# Side-chain changes in an antibody Fv against a DUF4810 protein

The target is a DUF4810 domain-containing protein from Caulobacteraceae: MIRKIASWGLVASAVLSLGACATPARFEWGGYEGALYTYVKKPDRRPGYRQTLETAIAKGRQTDRVAPGLLAELGYLYLEDGDTARAVPLFEEEMRRFPEAKPFMTNVIERAKAMTQTAEVKS

The starting binder is an antibody Fv: VH: QVQLVQSGAEVKKPGASVKVSCKGSGYTFLDSFIHWVRQAPGQRLEWIGEIYTLFEITKYNQKFKGRVTLTVDISASTAYMELSSLRSEDTAVYYCARSELFRGNDRFDIWGQGTLVTVSS VL: DVVMTQSPLSLPVTPGEPASISCRSSQSLLDGNGYNLLNWYLQKPGQSPQLLIYGASSRASGVPDRFSGSGSGTDFTLKISRVEAEDVGVYYCMQSLELPDTFGQGTKVEIK

Predicted structure:
Amino acid sequence: MIRKIASWGLVASAVLSLGACATPARFEWGGYEGALYTYVKKPDRRPGYRQTLETAIAKGRQTDRVAPGLLAELGYLYLEDGDTARAVPLFEEEMRRFPEAKPFMTNVIERAKAMTQTAEVKS
Amino acid sequence: QVQLVQSGAEVKKPGASVKVSCKGSGYTFLDSFIHWVRQAPGQRLEWIGEIYTLFEITKYNQKFKGRVTLTVDISASTAYMELSSLRSEDTAVYYCARSELFRGNDRFDIWGQGTLVTVSS
Amino acid sequence: DVVMTQSPLSLPVTPGEPASISCRSSQSLLDGNGYNLLNWYLQKPGQSPQLLIYGASSRASGVPDRFSGSGSGTDFTLKISRVEAEDVGVYYCMQSLELPDTFGQGTKVEIK
């Protein structure tokens, strides 16, 4: 498990701060807070956390109500799995939907791509 | 240095409430749980509850549900425990303790110094 | 609640001799990954508890190697290979598999 999830928990915190000015009922959160609590408490519950994110995102896409940060969190899980190909599009969708996150997400994308290039060079 | 510093001792009458503070320093406060544990004289340690600081998600020992409230002030890196309807049996030293995320549940690696709460009539 | 039972409750020791403390839980403490969620704490006289052992057998940072933990499932042991004067205090086991977290009764280790 990448120890940096707590540092990158800044993604959820930053996005929640942005959402503080909007009505939470406008977004499809799909039980995110409870799922995150369970995952950080019991790391072996990671598959349930991923599924919660996927379900909430799918519902939110149908009505343009994807909650801020969920795409970034799911991308982060894929990045931890080494799946940059799935992670980067999720980060890109996050910053399209929430332009205020663009500087942060651009940095995350650059780091994700650098991690893949470093791994390819070493192999 | 990672530490938790608690507020000072309290003397209360039965029926009153007490609010104990626990200030964290030297680490990222949002990346943690703060737990509260008490120890009555000559008794074992007893877990009261926890708060996940990022979302203020609380879990309580059912023994204290309805009388205990855990809160945080994130900007001050401070957690609070408020215990209401105090009884003489609540006389104890109250500790706060930290556990880190993703460490396989509640490893209390940093403890506050303790706060004596005395409930006497 | 998971009940934690320690023995002995009082353990007078001579400095330099080994000590052994037993902890039993009312149910298995293995998590979904096969880790034992059993911790040991020492509370020295007049001090807050301090973490000694986590995961049944892992020493916390700064804990001398004379302390070792063992066991799995429901039966656990803390051993001190050579007791020193600074080791006096009350030793507690704690389970963290299910809320509420629960502690054993404590084992008071003292110099005889």

Binder residues carry H: for the heavy chain or L: for the light chain, and target residues have no prefix. Numbering is sequential along each chain. All structures and effects on binding here are inferred by computation, not observed in experiments.

The site centres on a target helix bearing Leu36, Tyr37, Val40 and Lys41, with the loop that follows it and a helix near the N-terminus. It offers both nonpolar surface and charged groups, and the starting binder meets it mostly through its heavy-chain CDR loops. Each step is compared with the parent sequence, the best design up to that point.

## Step 1: H:D31M

What happens when methionine replaces this CDR-H1 aspartate?

Predicted affinity decreases sharply. H:Asp31 only grazes Ser7, and the variant has no reliable placement on the target, so the contacts do not explain the loss.

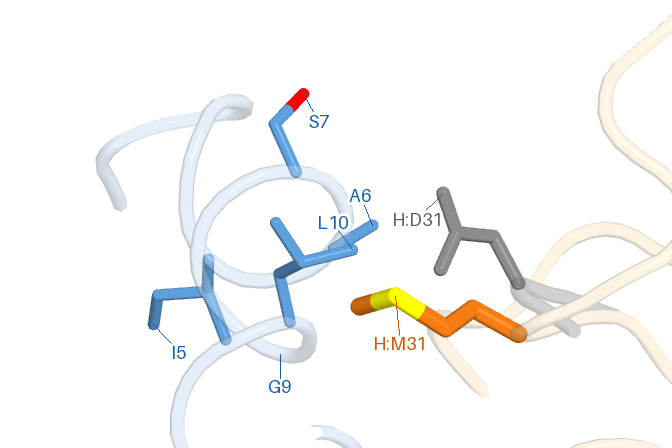
H:D31M, overlaid on the parent's pose near Ala6, Ser7 and Leu10, with the old side chain gray, the new one orange and target residues blue. The close-ups each come from a single predicted structure, whose polar contacts are dashed; the text goes by what most predictions agree on, which may be fewer bonds.

## Step 2: H:D31R

How does a positive charge fare at the same position?

Arginine is also predicted to be strongly deleterious, and its binding geometry is uncertain. Both replacements lengthen the side chain beside Ser7 and remove its negative charge, so either size or charge could matter.

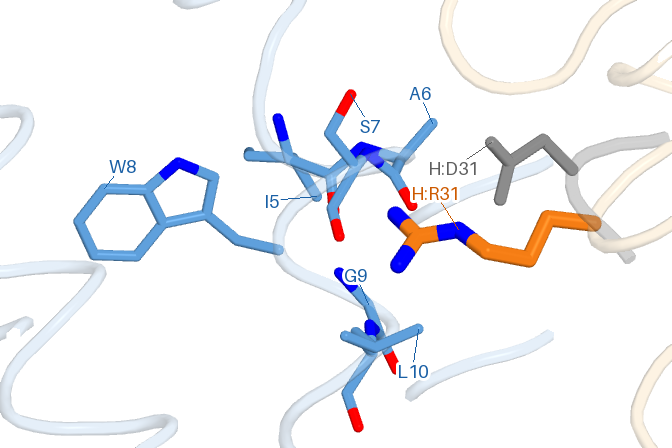
H:D31R, overlaid on the parent's pose beside the target stretch from Ile5 to Leu10.

## Step 3: H:Y52A

What follows from trimming this CDR-H2 tyrosine to alanine?

The modelled interface deteriorates severely. H:Tyr52 rests against Tyr37 and Val40, and no convincing complex emerges without it. A methyl group is probably too small to cover that surface.

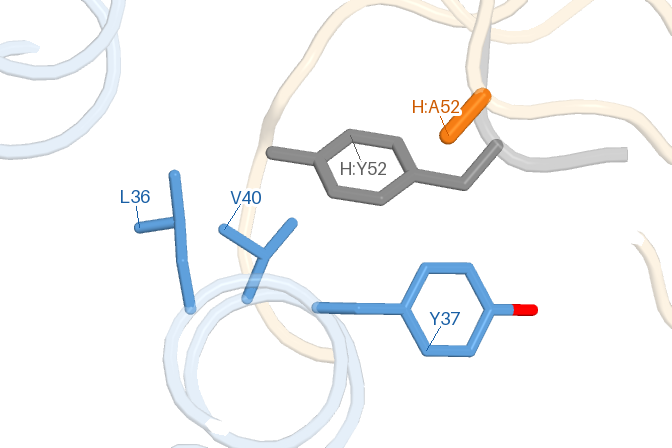
H:Y52A with Leu36, Tyr37 and Val40.

## Step 4: H:F33T

Can threonine stand in for this CDR-H1 phenylalanine?

The variant is expected to be a far weaker binder. H:Phe33 lies against Tyr37, Val40 and Lys41, a span that a short, polar side chain is unlikely to cover. Threonine's own contacts cannot be assigned with confidence.

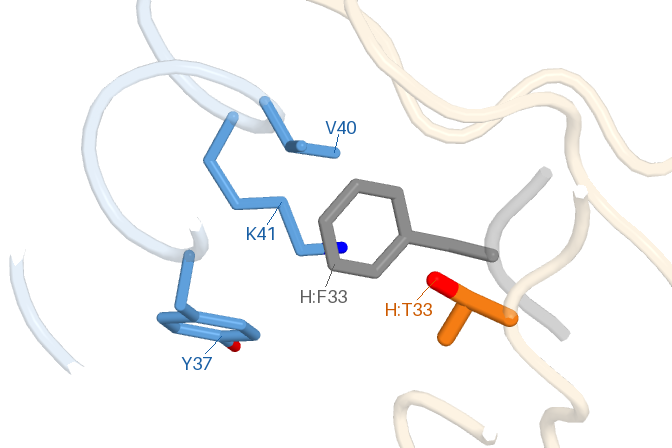
H:F33T with Tyr37, Val40 and Lys41.

## Step 5: H:D31V, H:F102Y and H:N105E

What does one change in CDR-H1 do alongside two in CDR-H3?

Together they decrease predicted affinity greatly, leaving the binding mode unresolved. In the parent sequence, H:Phe102 nestles among Ile5, Tyr39, Val40 and Pro43. Its backbone hydrogen-bonds to that of Val40, as the backbone of H:Asn105 does to that of Lys41. The added hydroxyl, the new charge or the loss of H:Asp31 could each be responsible.

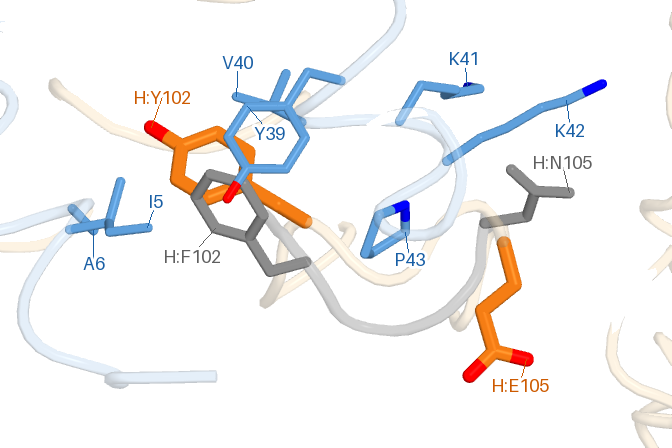
H:F102Y and H:N105E, overlaid on the parent's pose near Ile5 and Tyr39 through Pro43.

## Step 6: H:E50Q

What is the effect of turning this CDR-H2 acid into an amide?

The change is predicted to be highly deleterious. H:Glu50 forms a hydrogen bond with Tyr37 and a salt bridge with Lys41, whereas the variant cannot be placed reliably. Glutamine has nearly the same shape, which points to the lost charge as the cause.

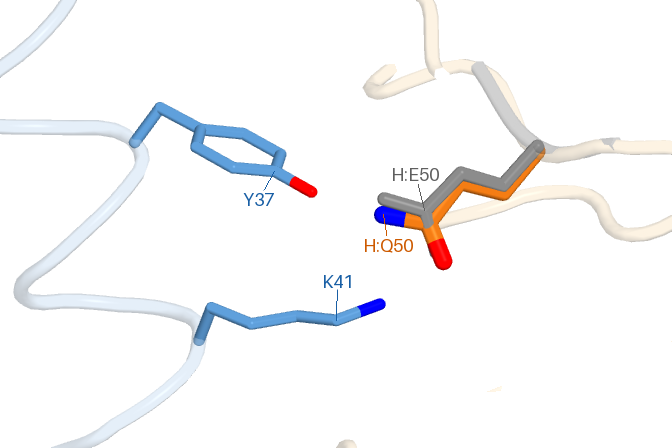
H:E50Q, overlaid on the parent's pose with Tyr37 and Lys41.

## Step 7: H:D31S, H:Y52T and L:L97E

How do two small polar residues in the heavy chain combine with an acid in CDR-L3?

The modelled interface deteriorates greatly, and no dependable arrangement remains. H:Asp31 and L:Leu97 only brush Ser7 and Lys42, respectively, while H:Tyr52 covers part of the central helix. Losing that ring is a plausible cause, as in step 3, but its effect is not isolated here.

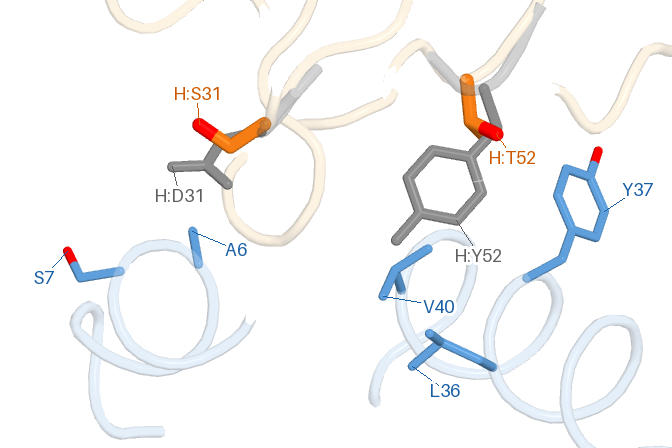
H:Y52T and H:D31S, overlaid on the parent's pose near Ser7, Leu36, Tyr37 and Val40.

## Step 8: H:K59W

Does tryptophan suit this CDR-H2 position?

A much weaker binder is expected. H:Lys59 lies along Tyr37, and although tryptophan can stack with tyrosine, the variant yields no trustworthy complex. The rigid indole may not fit where a flexible lysine does.

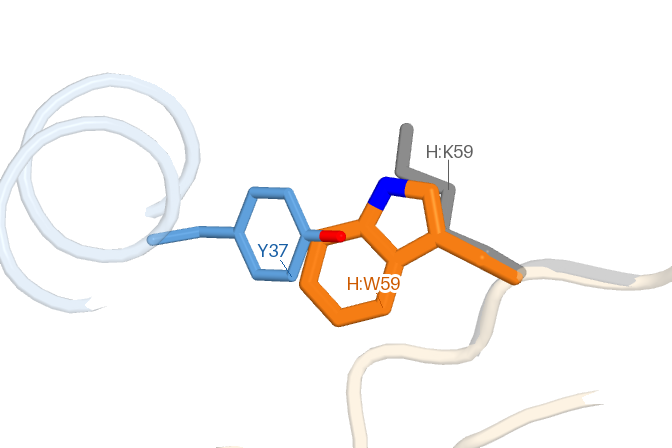
H:K59W, overlaid on the parent's pose beside Tyr37.

## Step 9: H:G104L

What if this CDR-H3 glycine gains a leucine side chain?

Predicted affinity decreases, though less steeply than in the earlier steps. H:Gly104 skims Lys41 and Pro43, and where leucine would sit is uncertain. The loop may need glycine's small size or backbone freedom. The starting design remains the parent sequence.

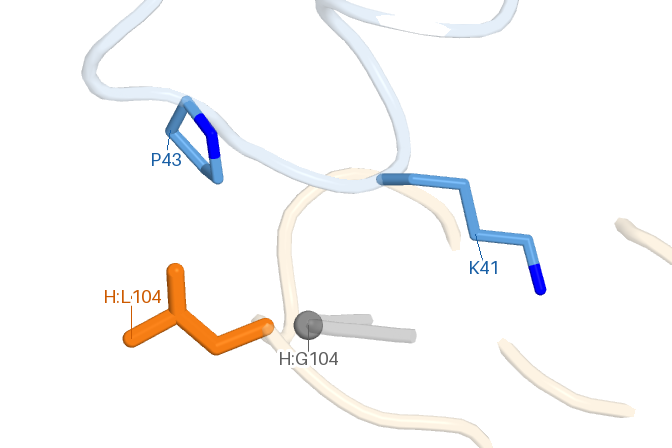
H:G104L with Lys41 and Pro43.

## Step 10: L:G32D

What if a CDR-L1 glycine gains an acidic side chain?

The modelled interface improves, and the change is carried forward. L:Gly32 has only glancing contact with Asp44, whereas L:Asp32 forms a salt bridge with Arg45, a likely source of the gain.

The heavy chain adjusts too. H:Gly104 gains a backbone hydrogen bond with Lys41, H:Phe102 reaches Ala6, H:Phe55 exchanges contact with Glu33 for Ser13, and H:Tyr52 leaves Tyr37.

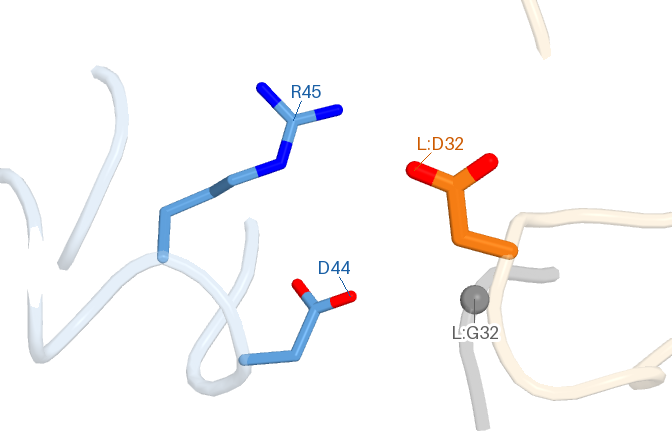
L:G32D with Asp44 and Arg45.

## Step 11: H:F55K

How does lysine compare with phenylalanine at this CDR-H2 position?

Predicted affinity increases greatly, and lysine joins the parent sequence. H:Phe55 touches Ser13, Leu16 and Leu36. Lysine retains only Leu36, and H:Phe102 loses Ala6, so these contacts do not account for the gain. Possibly a flexible, charged side chain suits the partly polar surroundings while its methylene groups still cover Leu36.

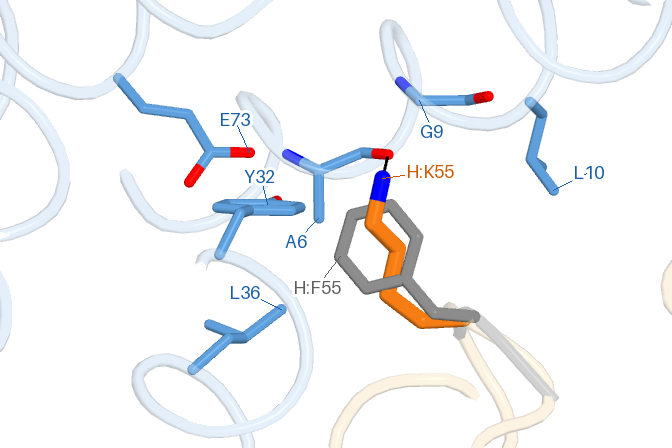
H:F55K, with the old binder overlaid on the new pose, near Leu10, Tyr32, Leu36 and Glu73.

## Step 12: H:L30T

Does it matter if this CDR-H1 leucine becomes threonine?

The change is predicted to be neutral and is not kept. Neither residue makes lasting contact with the target, which probably explains the indifference.

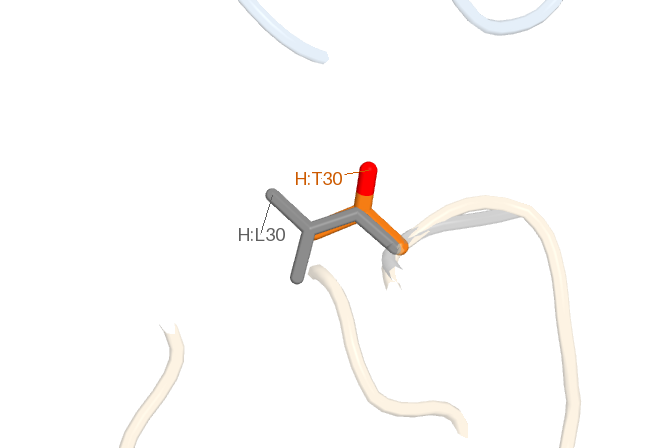
H:L30T, with the old binder overlaid on the new pose and no target residue close enough to show.

## Step 13: H:E50D, H:R103T and L:D101Y

What comes of a shorter acid in CDR-H2, a threonine in CDR-H3 and a tyrosine in CDR-L3?

The combination is predicted to be beneficial, and all three changes are kept. H:Asp50 preserves glutamate's contacts with Tyr37 and its salt bridge to Lys41. H:Thr103, like the arginine before it, scarcely meets Lys41, but the swap removes a positive charge near that lysine. L:Tyr101 hydrogen-bonds to Lys41, where the aspartate had no persistent target contact.

Elsewhere, H:Lys55 gains a salt bridge with Glu73, H:Ile57 reaches Leu36 and H:Asp106 settles against Lys41, while H:Leu101 loses Val40. A better environment for Lys41 is a reasonable explanation, but no single change can take the credit.

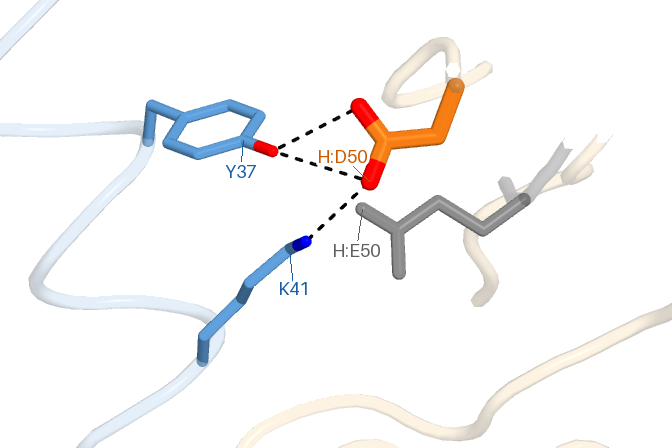
H:E50D with Tyr37 and Lys41.

## Step 14: H:D50V

Can valine take the place of the new CDR-H2 aspartate?

The variant is expected to be a weaker binder, so aspartate stays. Valine still touches Tyr37 but forms neither the hydrogen bond to it nor the salt bridge to Lys41. Packing is also lost between H:Asp106 and Lys41, and between L:Leu99 and Tyr37. Together with step 6, this suggests that the position needs a carboxylate.

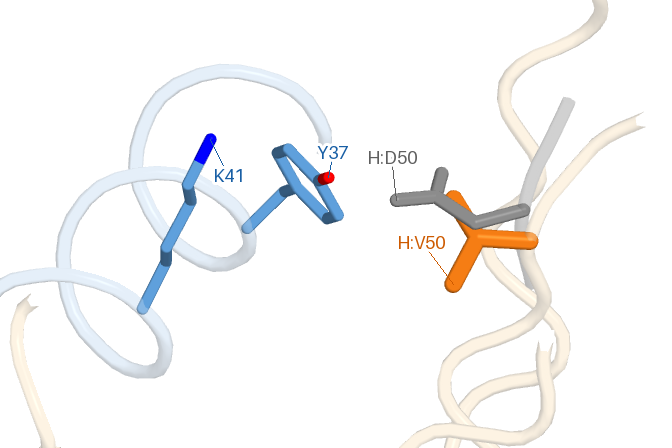
H:D50V with Tyr37 and Lys41.

## Step 15: H:Y52M

How does methionine fare in place of the CDR-H2 tyrosine?

Predicted affinity is about the same, and tyrosine is retained. Both side chains contact Leu36 and Val40. Set beside the alanine and threonine variants, this suggests that nonpolar bulk matters more than the ring, although those come from an earlier parent sequence and threonine comes with other changes.

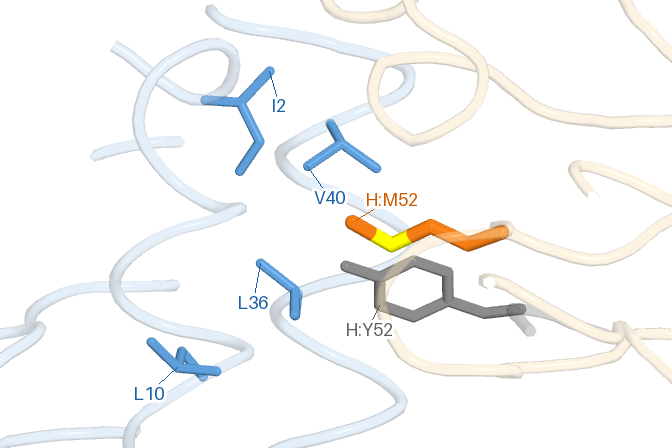
H:Y52M with Ile2, Leu10, Leu36 and Val40.

## Step 16: H:I57F

What does an aromatic ring do in place of this CDR-H2 isoleucine?

The modelled interface holds roughly level, and the change is not adopted. Phenylalanine keeps isoleucine's contacts with Glu33 and Leu36 and trades Tyr37 for Tyr32, while H:Lys55 loses its salt bridge to Glu73. The gains and losses may cancel.

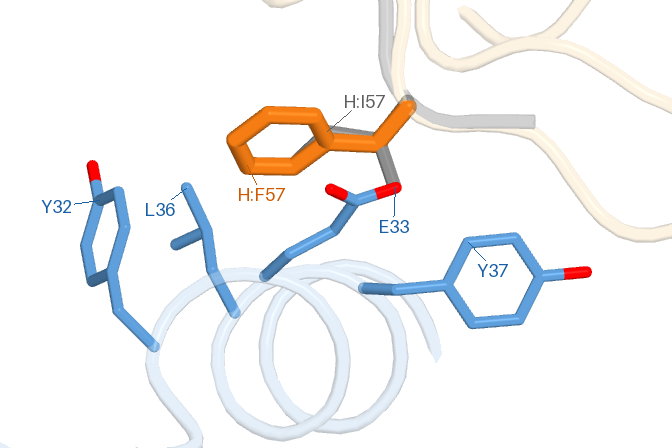
H:I57F with Tyr32, Glu33, Leu36 and Tyr37.

## Step 17: L:L97I

Does moving the branch point of this CDR-L3 side chain have an effect?

The swap is predicted to be neutral, and leucine stays. Both isomers make only marginal contact with Lys42, so their shapes probably matter little to the target.

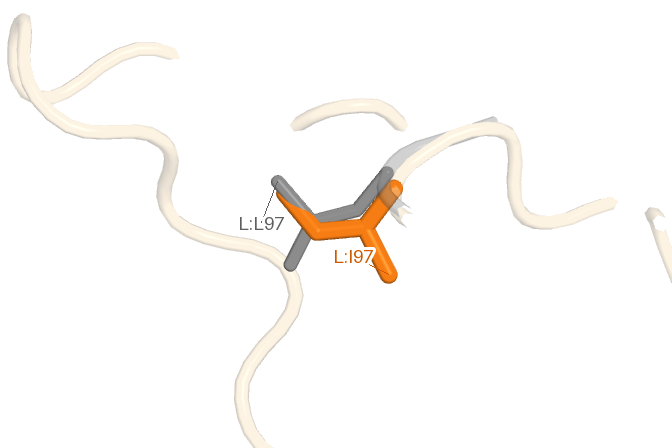
L:L97I, with no target residue near enough to show.

## The resulting design

The best design overall comes from step 13 and is expected to be a far stronger binder than the start. It carries H:E50D, H:F55K, H:R103T, L:G32D and L:D101Y: VH: QVQLVQSGAEVKKPGASVKVSCKGSGYTFLDSFIHWVRQAPGQRLEWIGDIYTLKEITKYNQKFKGRVTLTVDISASTAYMELSSLRSEDTAVYYCARSELFTGNDRFDIWGQGTLVTVSS VL: DVVMTQSPLSLPVTPGEPASISCRSSQSLLDDNGYNLLNWYLQKPGQSPQLLIYGASSRASGVPDRFSGSGSGTDFTLKISRVEAEDVGVYYCMQSLELPYTFGQGTKVEIK

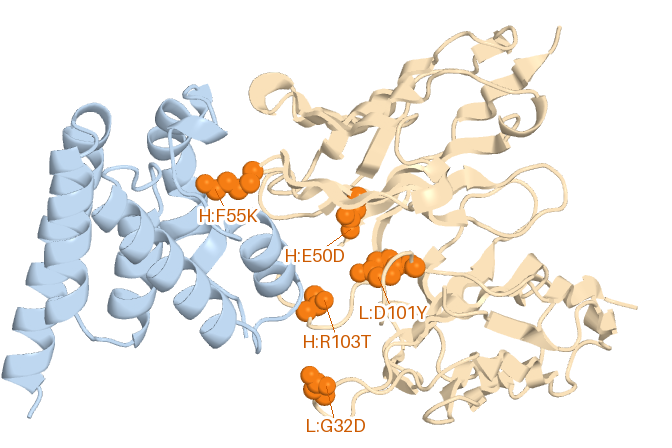
The final complex, with the target pale blue, the binder pale orange and side chains that differ from the start as orange spheres.

## What this target wants from a binder

The predictions favor a binder that surrounds Lys41 with polar partners. An acid at H:50, either glutamate or aspartate, engages both Lys41 and Tyr37. In the final model, H:Asp106, L:Tyr101 and the backbone of H:Gly104 also bond to that lysine.

Around this centre, they favor substantial nonpolar side chains over Leu36, Tyr37 and Val40: phenylalanine at H:33, tyrosine or methionine at H:52, and isoleucine or phenylalanine at H:57. H:Phe102 extends the cover toward Ile5, Tyr39 and Pro43. At the edges they favor complementary charges, with aspartate at L:32 facing Arg45 and lysine at H:55 near Glu73, although the lysine's benefit appears before its salt bridge does.

The predictions argue against neutralizing H:50, putting small residues at H:33 or H:52, and adding bulk at H:Lys59 or H:Gly104. They also favor keeping H:Asp31: despite its faint contact, every variant that replaces it is expected to bind far more weakly.